The target is an archease domain-containing protein from Archaea, and the sequence used here may be just one domain of it.

Target sequence: MLPVNVFYKQKMQHTLQSTARPYVPDWMKSLGRCKYPKGEIMSSWPFGTTADIGLRVFSSSPEGVLKEAVLGMQNILLSAAEFDLPWHHSQWNIGKDDWDRMLVKVLEETLYRAEIHNEWVVDISFMLGKQLHCQVAWVDASEVEREVEIKAITRHDLQVRELGAAEQISSPYPEVPDIIGPGWIADVVFDI

Its site has two parts. One is a stretch of loop and helix from Pro22 to Pro37, which includes Trp27, Met28, Arg33 and Lys35. The other is a strand surface made of His89, Gln91 and the segment from Ser125 to Gln135, with a loop at Gly129 to Gln131.

The starting design is a 64-residue minibinder: SELDNMPTITHIFERDEDGDLVLINVFYLPGWKDAEELADDLDLDIKRVVHGGEVYAILTPKKQ

Folding the sequences together gives this model.
């Protein structure tokens, strides 16, 4: 069903992604009844500070928060051009830690890969076991136009936490709406 | 073995309340040992299937 090697631009992370969507082949259905997970609701909101850029992320899971944070960061860096580039796959293993520490490590790895290995991350997913396992899709970074440079992932106001049902969180930044749980949020500030 | 060095398309399942398998992720791993390490780390059973010239790893919850 889904076309192979078709890349959807980063700014469409909240829309249907066709090229990397997993499926169960017909021959594998002999395992028994197979289903797909319910779609995850994810959102992100960049905001301007005096000298930096921040990002607030909401998702139904902590893994979804990490994914949305990576994609949100990549979207901040892009000059908004749509591109159709071949996808490549890699795996990262991140040492298990508190969610906020793993978030920073994943974001730092994403920046490092673009700069040092010429790998521009366009999709990512996670499985948490004894380590955080990352399945990464990337395109040739030399083919990606960037507008913003991120010098560092800061720990300023860094958080990853669960919101209970009916728990509300607000923001002093007008571009960030009030969010009501249940779900997970993350905040991170990029040094530009 | 020759199969061990082939790229391994790794399907990761959980079970829902009805006992049905739910596909929750697909990893594209360099080889069979990588799939075994992932299954061990996630505490899942693993099965190898060769189909259409491709090597698949099927990771499913362990029976209680």
């Amino acid at each position: 069903m889904l076309p192979v090697n078709v890349f959807y631009k980063q700014k469409m992370q909240h829309t249907l992604q066709s090229t990397a969507r997993p499926y169960v082949p017909d021959w594998m259905k002999s395992l028994g009844r197979c289903k797909y997970p319910k779609g995850e609701i994810m959102s992100s909101w960049p905001f301007g500070t005096t000298a930096d850029i921040g990002l607030r992320v909401f998702s139904s899971s902590p893994e979804g928060v990490l994914k949305e944070a990576v994609l949100g960061m990549q979207n901040i860096l892009l000059s908004a051009a749509e591109f159709d580039l071949p996808w490549h796959h890699s795996q990262w293993n991140i040492g298990k830690d508190d969610w906020d520490r793993m978030l920073v490590k994943v974001l730092e790895e994403t920046l490092y890969r673009a700069e040092i290995h010429n790998e521009w991350v366009v999709d990512i997913s996670f499985m948490l076991g004894k380590q955080l396992h990352c399945q990464v899709a990337w395109v040739d970074a030399s083919e990606v136009e960037r507008e913003v440079e991120i010098k560092a992932i800061t720990r300023h106001d860094l958080q990853v936490r669960e919101l209970g049902a009916a728990e509300q969180i607000s923001s002093p930044y007008p571009e960030v709406p009030d969010i009501i749980g249940p779900g997970w949020i993350a905040d991170v500030v990029f040094d530009i | 073995s020759e199969l061990d060095n082939m790229p391994t398309i790794t399907h990761i399942f959980e079970r829902d309340e009805d006992g049905d398998l739910v596909l929750i992720n697909v990893f594209y791993l360099p080889g069979w040992k990588d799939a075994e390490e992932l299954a061990d780390d996630l505490d899942l059973d693993i099965k190898r299937v060769v189909h259409g010239g491709e090597v698949y790893a099927i990771l499913t919850p362990k029976k209680q």

Every structure here is a prediction, and each verdict on binding comes from scoring a modelled interface, not from an experiment. Each step makes a change to the best design so far, called the template, and is compared with it.

Problem: What does V49A do in the binder's third strand?

Solution: V49A is predicted to be beneficial, and it enters the template. Alanine rests against the target's Trp27, as valine did. Elsewhere, binder His11 gains contact with target Pro25, while binder Asp20 loses its salt bridge to target Arg33. These shifts do not clearly explain the gain.

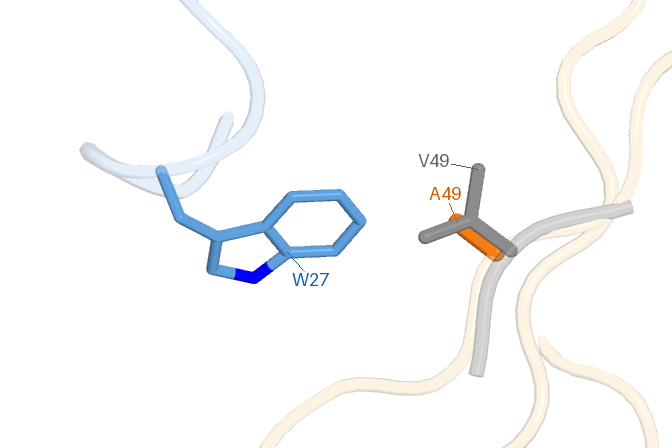
V49A beside target Trp27, with the old side chain in gray, the new one in orange and the target's residues in blue. The close-ups each come from a single predicted structure, whose polar contacts are dashed; the description keeps to bonds found in a majority of the models.

Problem: How does the design respond to H11L in the first strand?

Solution: The prediction is that H11L is advantageous, so it is carried forward. Histidine hydrogen-bonded to the backbone of target Tyr23 and touched Pro25 and Met28, whereas leucine keeps only Met28. A nonpolar side chain may suit that methionine better. The surroundings shift too: binder Asp20 regains its salt bridge to Arg33 and binder Tyr56 reaches Pro25, while a few packing contacts disappear.

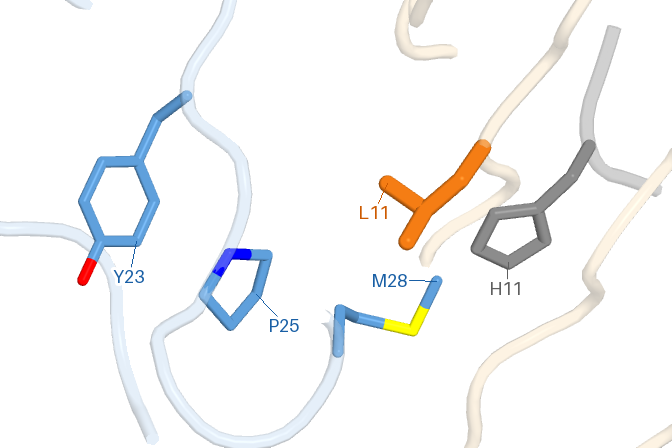
H11L with target Tyr23, Pro25 and Met28.

Problem: What happens with F27N in the second strand?

Solution: F27N is predicted to be severely damaging and is dropped. The binder's Phe27 lies against target Met127, His133, Cys134 and Gln135. With asparagine there, the model cannot place the binder with any confidence. A small polar group probably cannot replace the broad nonpolar face of the ring.

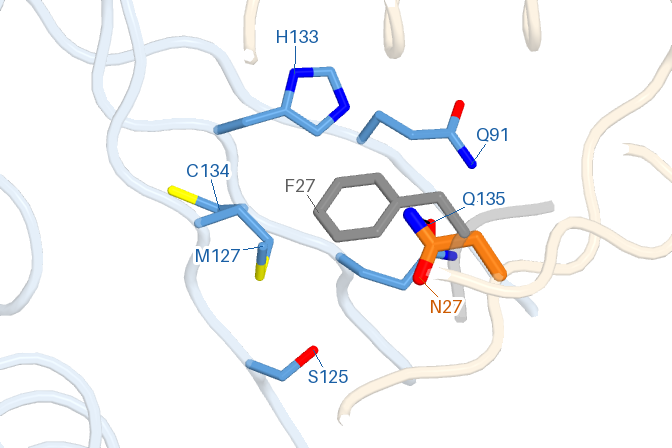
F27N among target Met127, His133, Cys134 and Gln135.

Problem: What is the effect of N25P, in the same strand?

Solution: This change is predicted to be strongly deleterious, and the template keeps Asn25. The asparagine hydrogen-bonds to target Ser125 and the backbone of Phe126, and also touches Met127. Proline merely leans on Ser125 and Met127. Farther away, the binder gains some contacts but loses others with target Trp27 and Met28. Proline has no hydrogen-bond donor and fits strands poorly, and either could explain the drop.

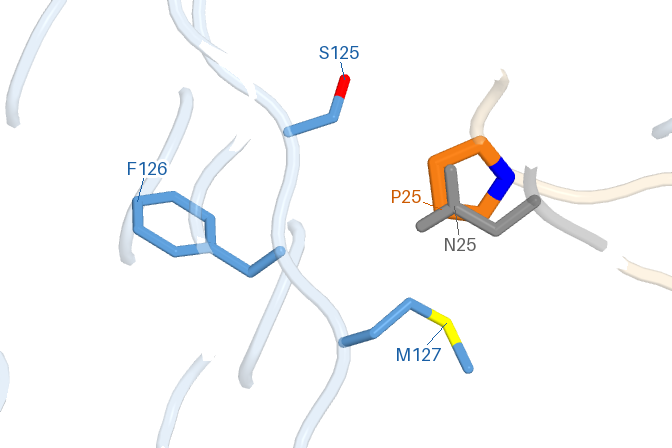
N25P with target Ser125, Phe126 and Met127.

Problem: How does Y56N fare in the fourth strand?

Solution: Y56N is predicted to do serious damage and is set aside. Tyrosine spans target Pro25 and Trp27, but asparagine reaches only Trp27. A new contact between binder Val22 and target Tyr36 does not compensate. The likely loss is an aromatic surface that suits both target rings.

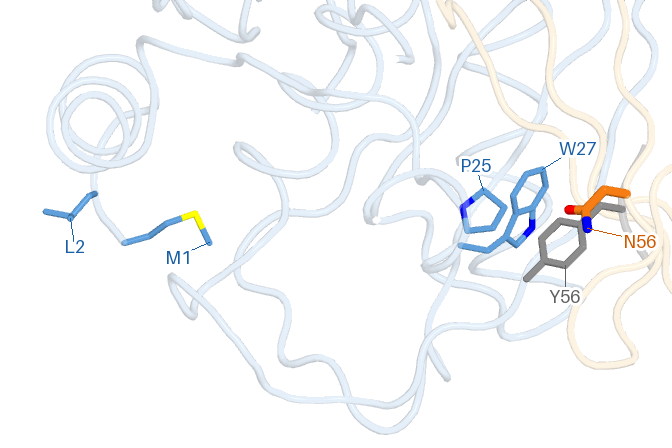
Y56N next to target Pro25 and Trp27.

Problem: What comes of F27W in the second strand?

Solution: F27W is predicted to be deleterious, though less so than F27N, and Phe27 stays. The binder's new tryptophan keeps phenylalanine's partners, touches target Phe126 and hydrogen-bonds to Ser125. Binder Val26 also gains a backbone hydrogen bond to Gln135. However, binder Asn25 loses its bond to Phe126, and binder Leu21 loses its backbone pairing with Arg33. The larger ring may nudge the strand out of position.

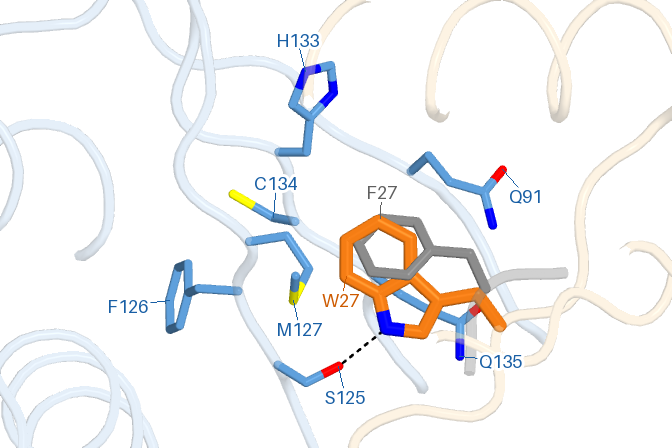
F27W with target Ser125, Phe126, Met127, His133, Cys134 and Gln135.

Problem: What does D41T do in the binder's helix?

Solution: The model predicts D41T to be highly damaging, so it is not kept. Asp41 sits against target Gly129, Lys130 and His133, and hydrogen-bonds to His133 and the backbone of Lys130 and Gln131. With threonine, no reliable binding arrangement emerges. A neutral hydroxyl probably cannot stand in for a carboxylate that accepts bonds from several directions.

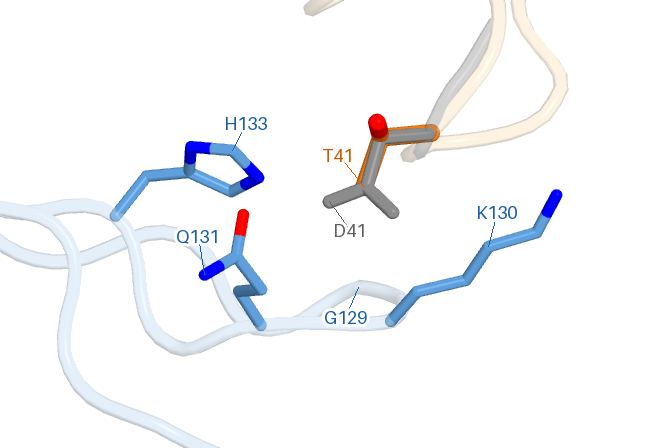
D41T overlaid on the template's pose, with target Gly129, Lys130, Gln131 and His133.

Problem: How does Y28F, in the second strand, compare with the template?

Solution: Y28F is predicted to be neutral, and the template is unchanged. Either ring lies against target His89 and Gln135, with the binder's backbone hydrogen-bonding to Gln91 and Gln135. None of this appears to need the hydroxyl.

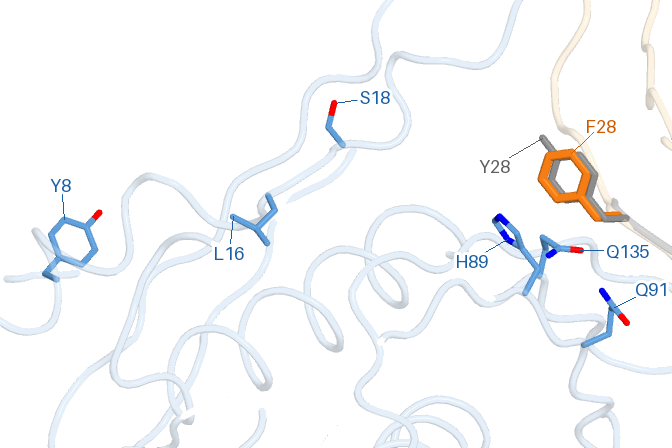
Y28F with target His89, Gln91 and Gln135.

Problem: What about Y56F in the fourth strand?

Solution: This step is predicted to be tolerated without any gain, so Tyr56 remains. Phenylalanine covers target Pro25 and Trp27 just as tyrosine does. Together with Y56N, this suggests that the ring is what counts.

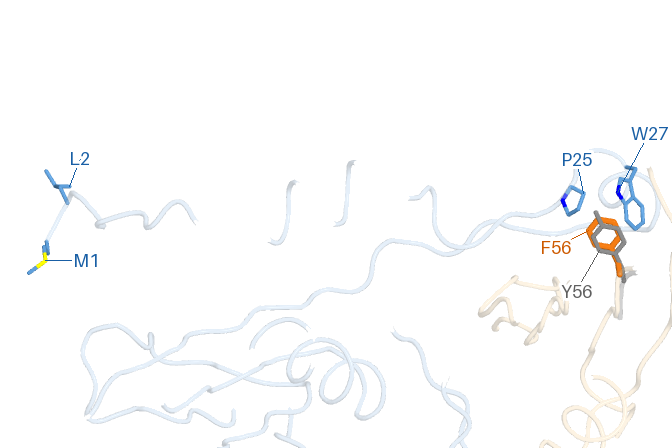
Y56F against target Pro25 and Trp27.

Problem: What follows from A49E in the third strand?

Solution: A49E is predicted to be advantageous and joins the template. Glutamate touches target Trp27 as alanine did, and no new salt bridge or hydrogen bond to the target appears. The contacts leave this improvement unexplained.

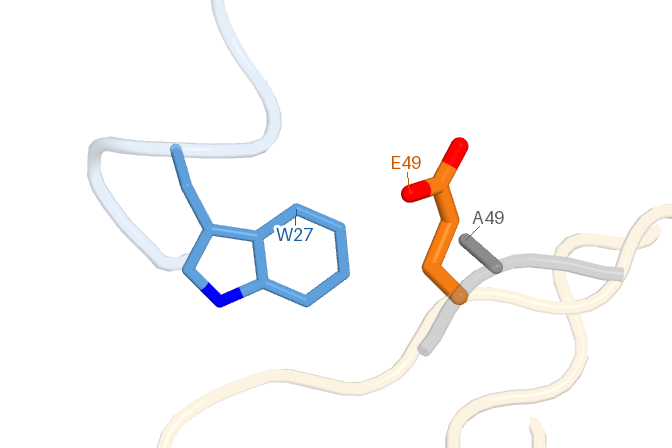
A49E beside target Trp27.

Problem: What is the result of I24V in the second strand?

Solution: The predicted effect of I24V is neutral, and Ile24 stays. Both branched, nonpolar side chains meet target Met127, so isoleucine's extra carbon seems dispensable.

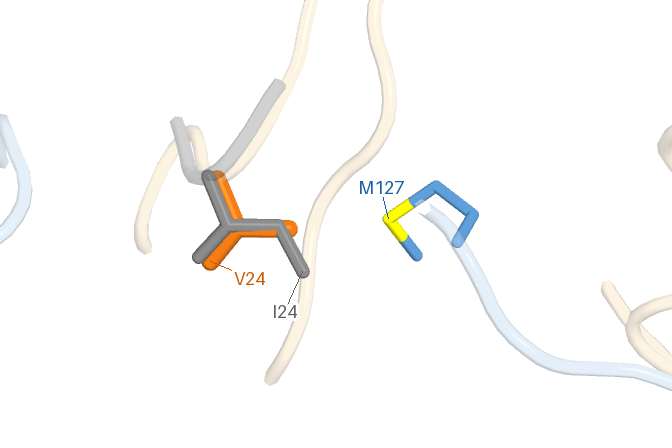
I24V next to target Met127.

Problem: How does the helix take D41P?

Solution: D41P is predicted to be severely deleterious and is discarded. The model finds no dependable placement for the binder. Like threonine, proline removes the carboxylate that engaged target Lys130, Gln131 and His133, and it may also distort the helix.

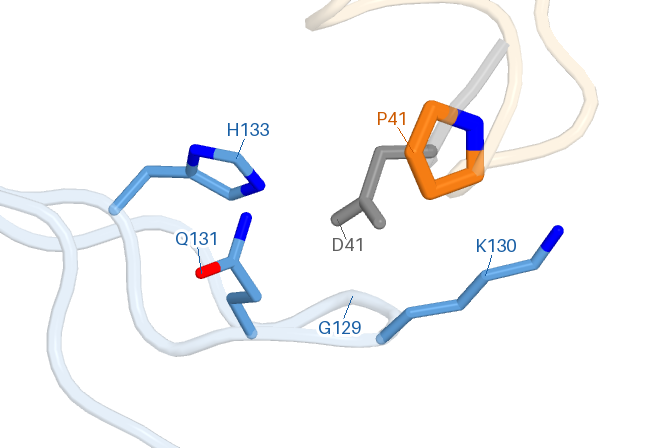
D41P overlaid on the template's pose, with target Gly129, Lys130, Gln131 and His133.

Problem: What does I58L do in the fourth strand?

Solution: I58L is predicted to make little difference and is not adopted. Leucine takes over isoleucine's contact with target Trp27, which suggests that either nonpolar shape will serve.

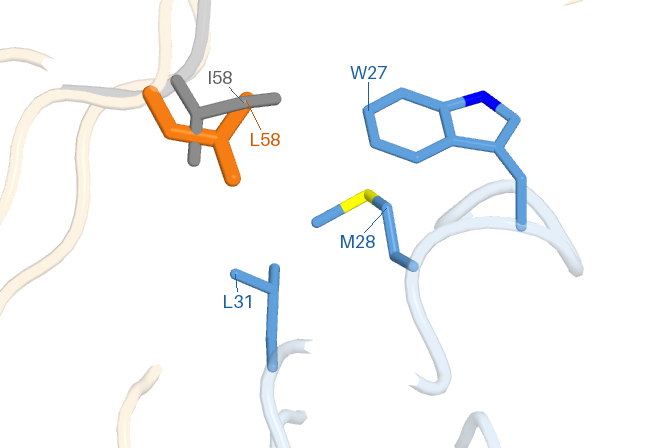
I58L near target Trp27, Met28 and Leu31.

Problem: How does D20E play out in the second strand?

Solution: D20E is predicted to be tolerated but no better, so the template retains Asp20. Aspartate forms salt bridges with target Arg33 and Lys35, while glutamate holds only Lys35. Binder Asp18 also loses its bridge to Lys35, binder Leu21 loses its backbone pairing with Arg33, and binder Val22 picks up target Tyr36. This charged edge seems able to rearrange at little cost.

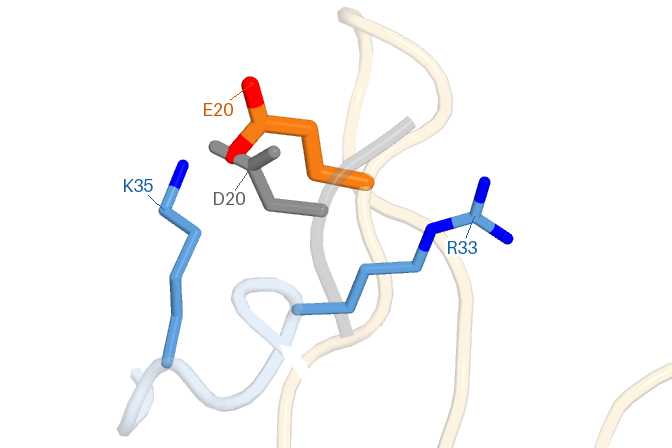
D20E with target Arg33 and Lys35.

Problem: What is the outcome of F27V in the second strand?

Solution: F27V is predicted to be very damaging and is left behind. The binder's position on the target becomes uncertain. Valine is nonpolar and suits strands, but it is probably too short to cover target Met127 and His133 to Gln135 as phenylalanine does.

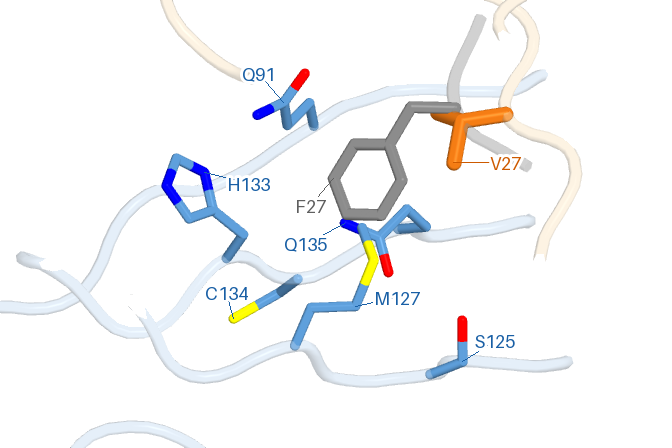
F27V among target Met127, His133, Cys134 and Gln135.

Problem: What does D41T do now that the template carries Glu49?

Solution: Once again, D41T is predicted to be strongly deleterious, and Asp41 stays. The model still cannot settle on a complex, which fits a need for aspartate's hydrogen bonds to target Lys130, Gln131 and His133.

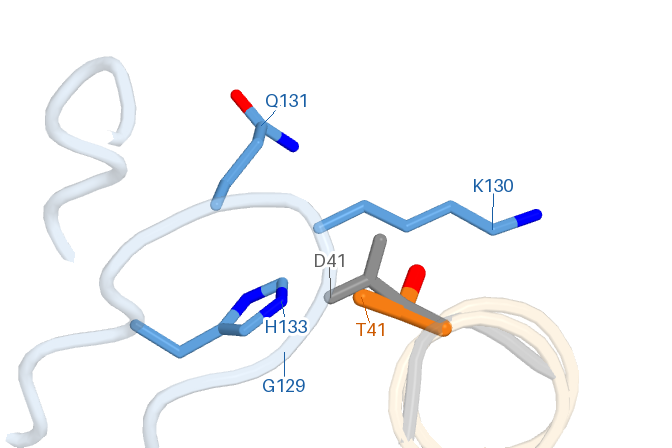
D41T overlaid on the current template's pose, with target Gly129, Lys130, Gln131 and His133.

Problem: How does L29Y fare in the second strand?

Solution: L29Y is predicted to be beneficial and becomes part of the template. Both leucine and tyrosine lie against target Gln91. A flat ring may cover the glutamine's amide better, although no new partner appears to support that idea.

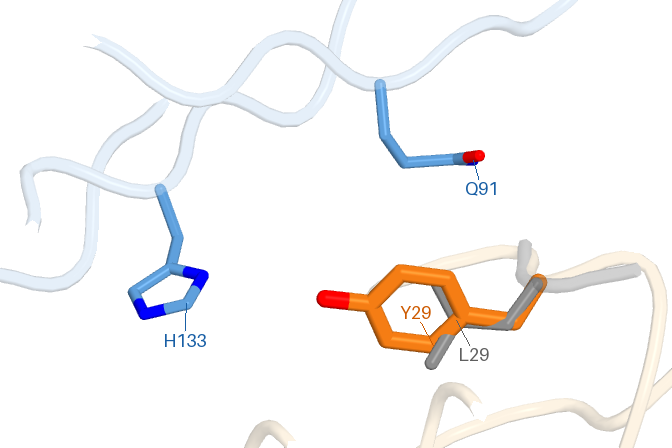
L29Y with target Gln91 and His133.

Problem: What happens with P30A in the loop after the second strand?

Solution: P30A is predicted to be neutral, so Pro30 is kept. Proline only grazes target Gln91, and alanine makes no lasting contact with the target. There seems to be little at stake here.

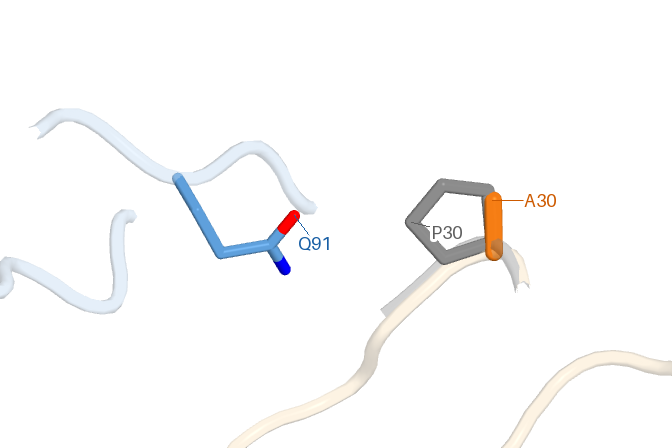
P30A near target Gln91.

The best design carries H11L+L29Y+V49E, with position 49 having passed through alanine. It is predicted to bind far better than the starting design, and its interface is modelled with confidence.

Final sequence: SELDNMPTITLIFERDEDGDLVLINVFYYPGWKDAEELADDLDLDIKREVHGGEVYAILTPKKQ

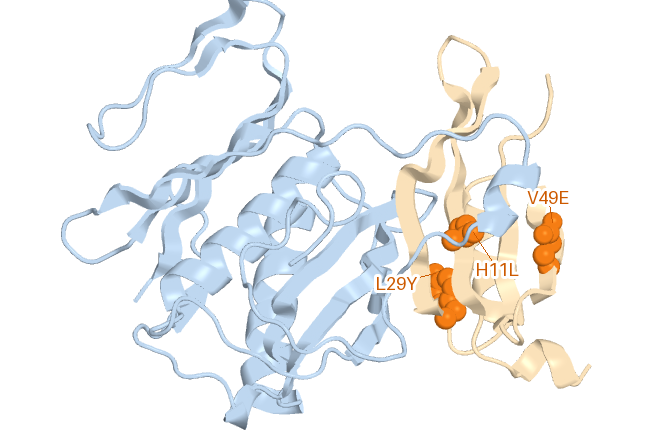
The final complex, with the target in pale blue, the binder in pale orange and the side chains that differ from the start as orange spheres.

So what does this target want? On its strand surface, the predictions favor phenylalanine at binder position 27, over target Met127 and His133 to Gln135. They also favor two polar anchors: binder Asn25 bonding to Ser125 and Phe126, and binder Asp41 bonding to the Lys130 loop and His133. Nearby, the binder does well with valine or isoleucine at 24, either tyrosine or phenylalanine at 28, and tyrosine at 29.

On the other part of the site, the predictions favor an aromatic ring at binder position 56 against target Pro25 and Trp27, leucine at 11 against Met28, and leucine or isoleucine at 58. Binder Leu21 and Leu23 pair with the target's backbone at Arg33 and Lys35, and either acidic residue works at 20. Glutamate is preferred at 49, though it is not among the final model's main contacts.

The changes that the predictions warn against are shrinking or enlarging binder Phe27, trading the ring at 56 for a small polar group, putting proline at 25, and replacing Asp41 with threonine or proline.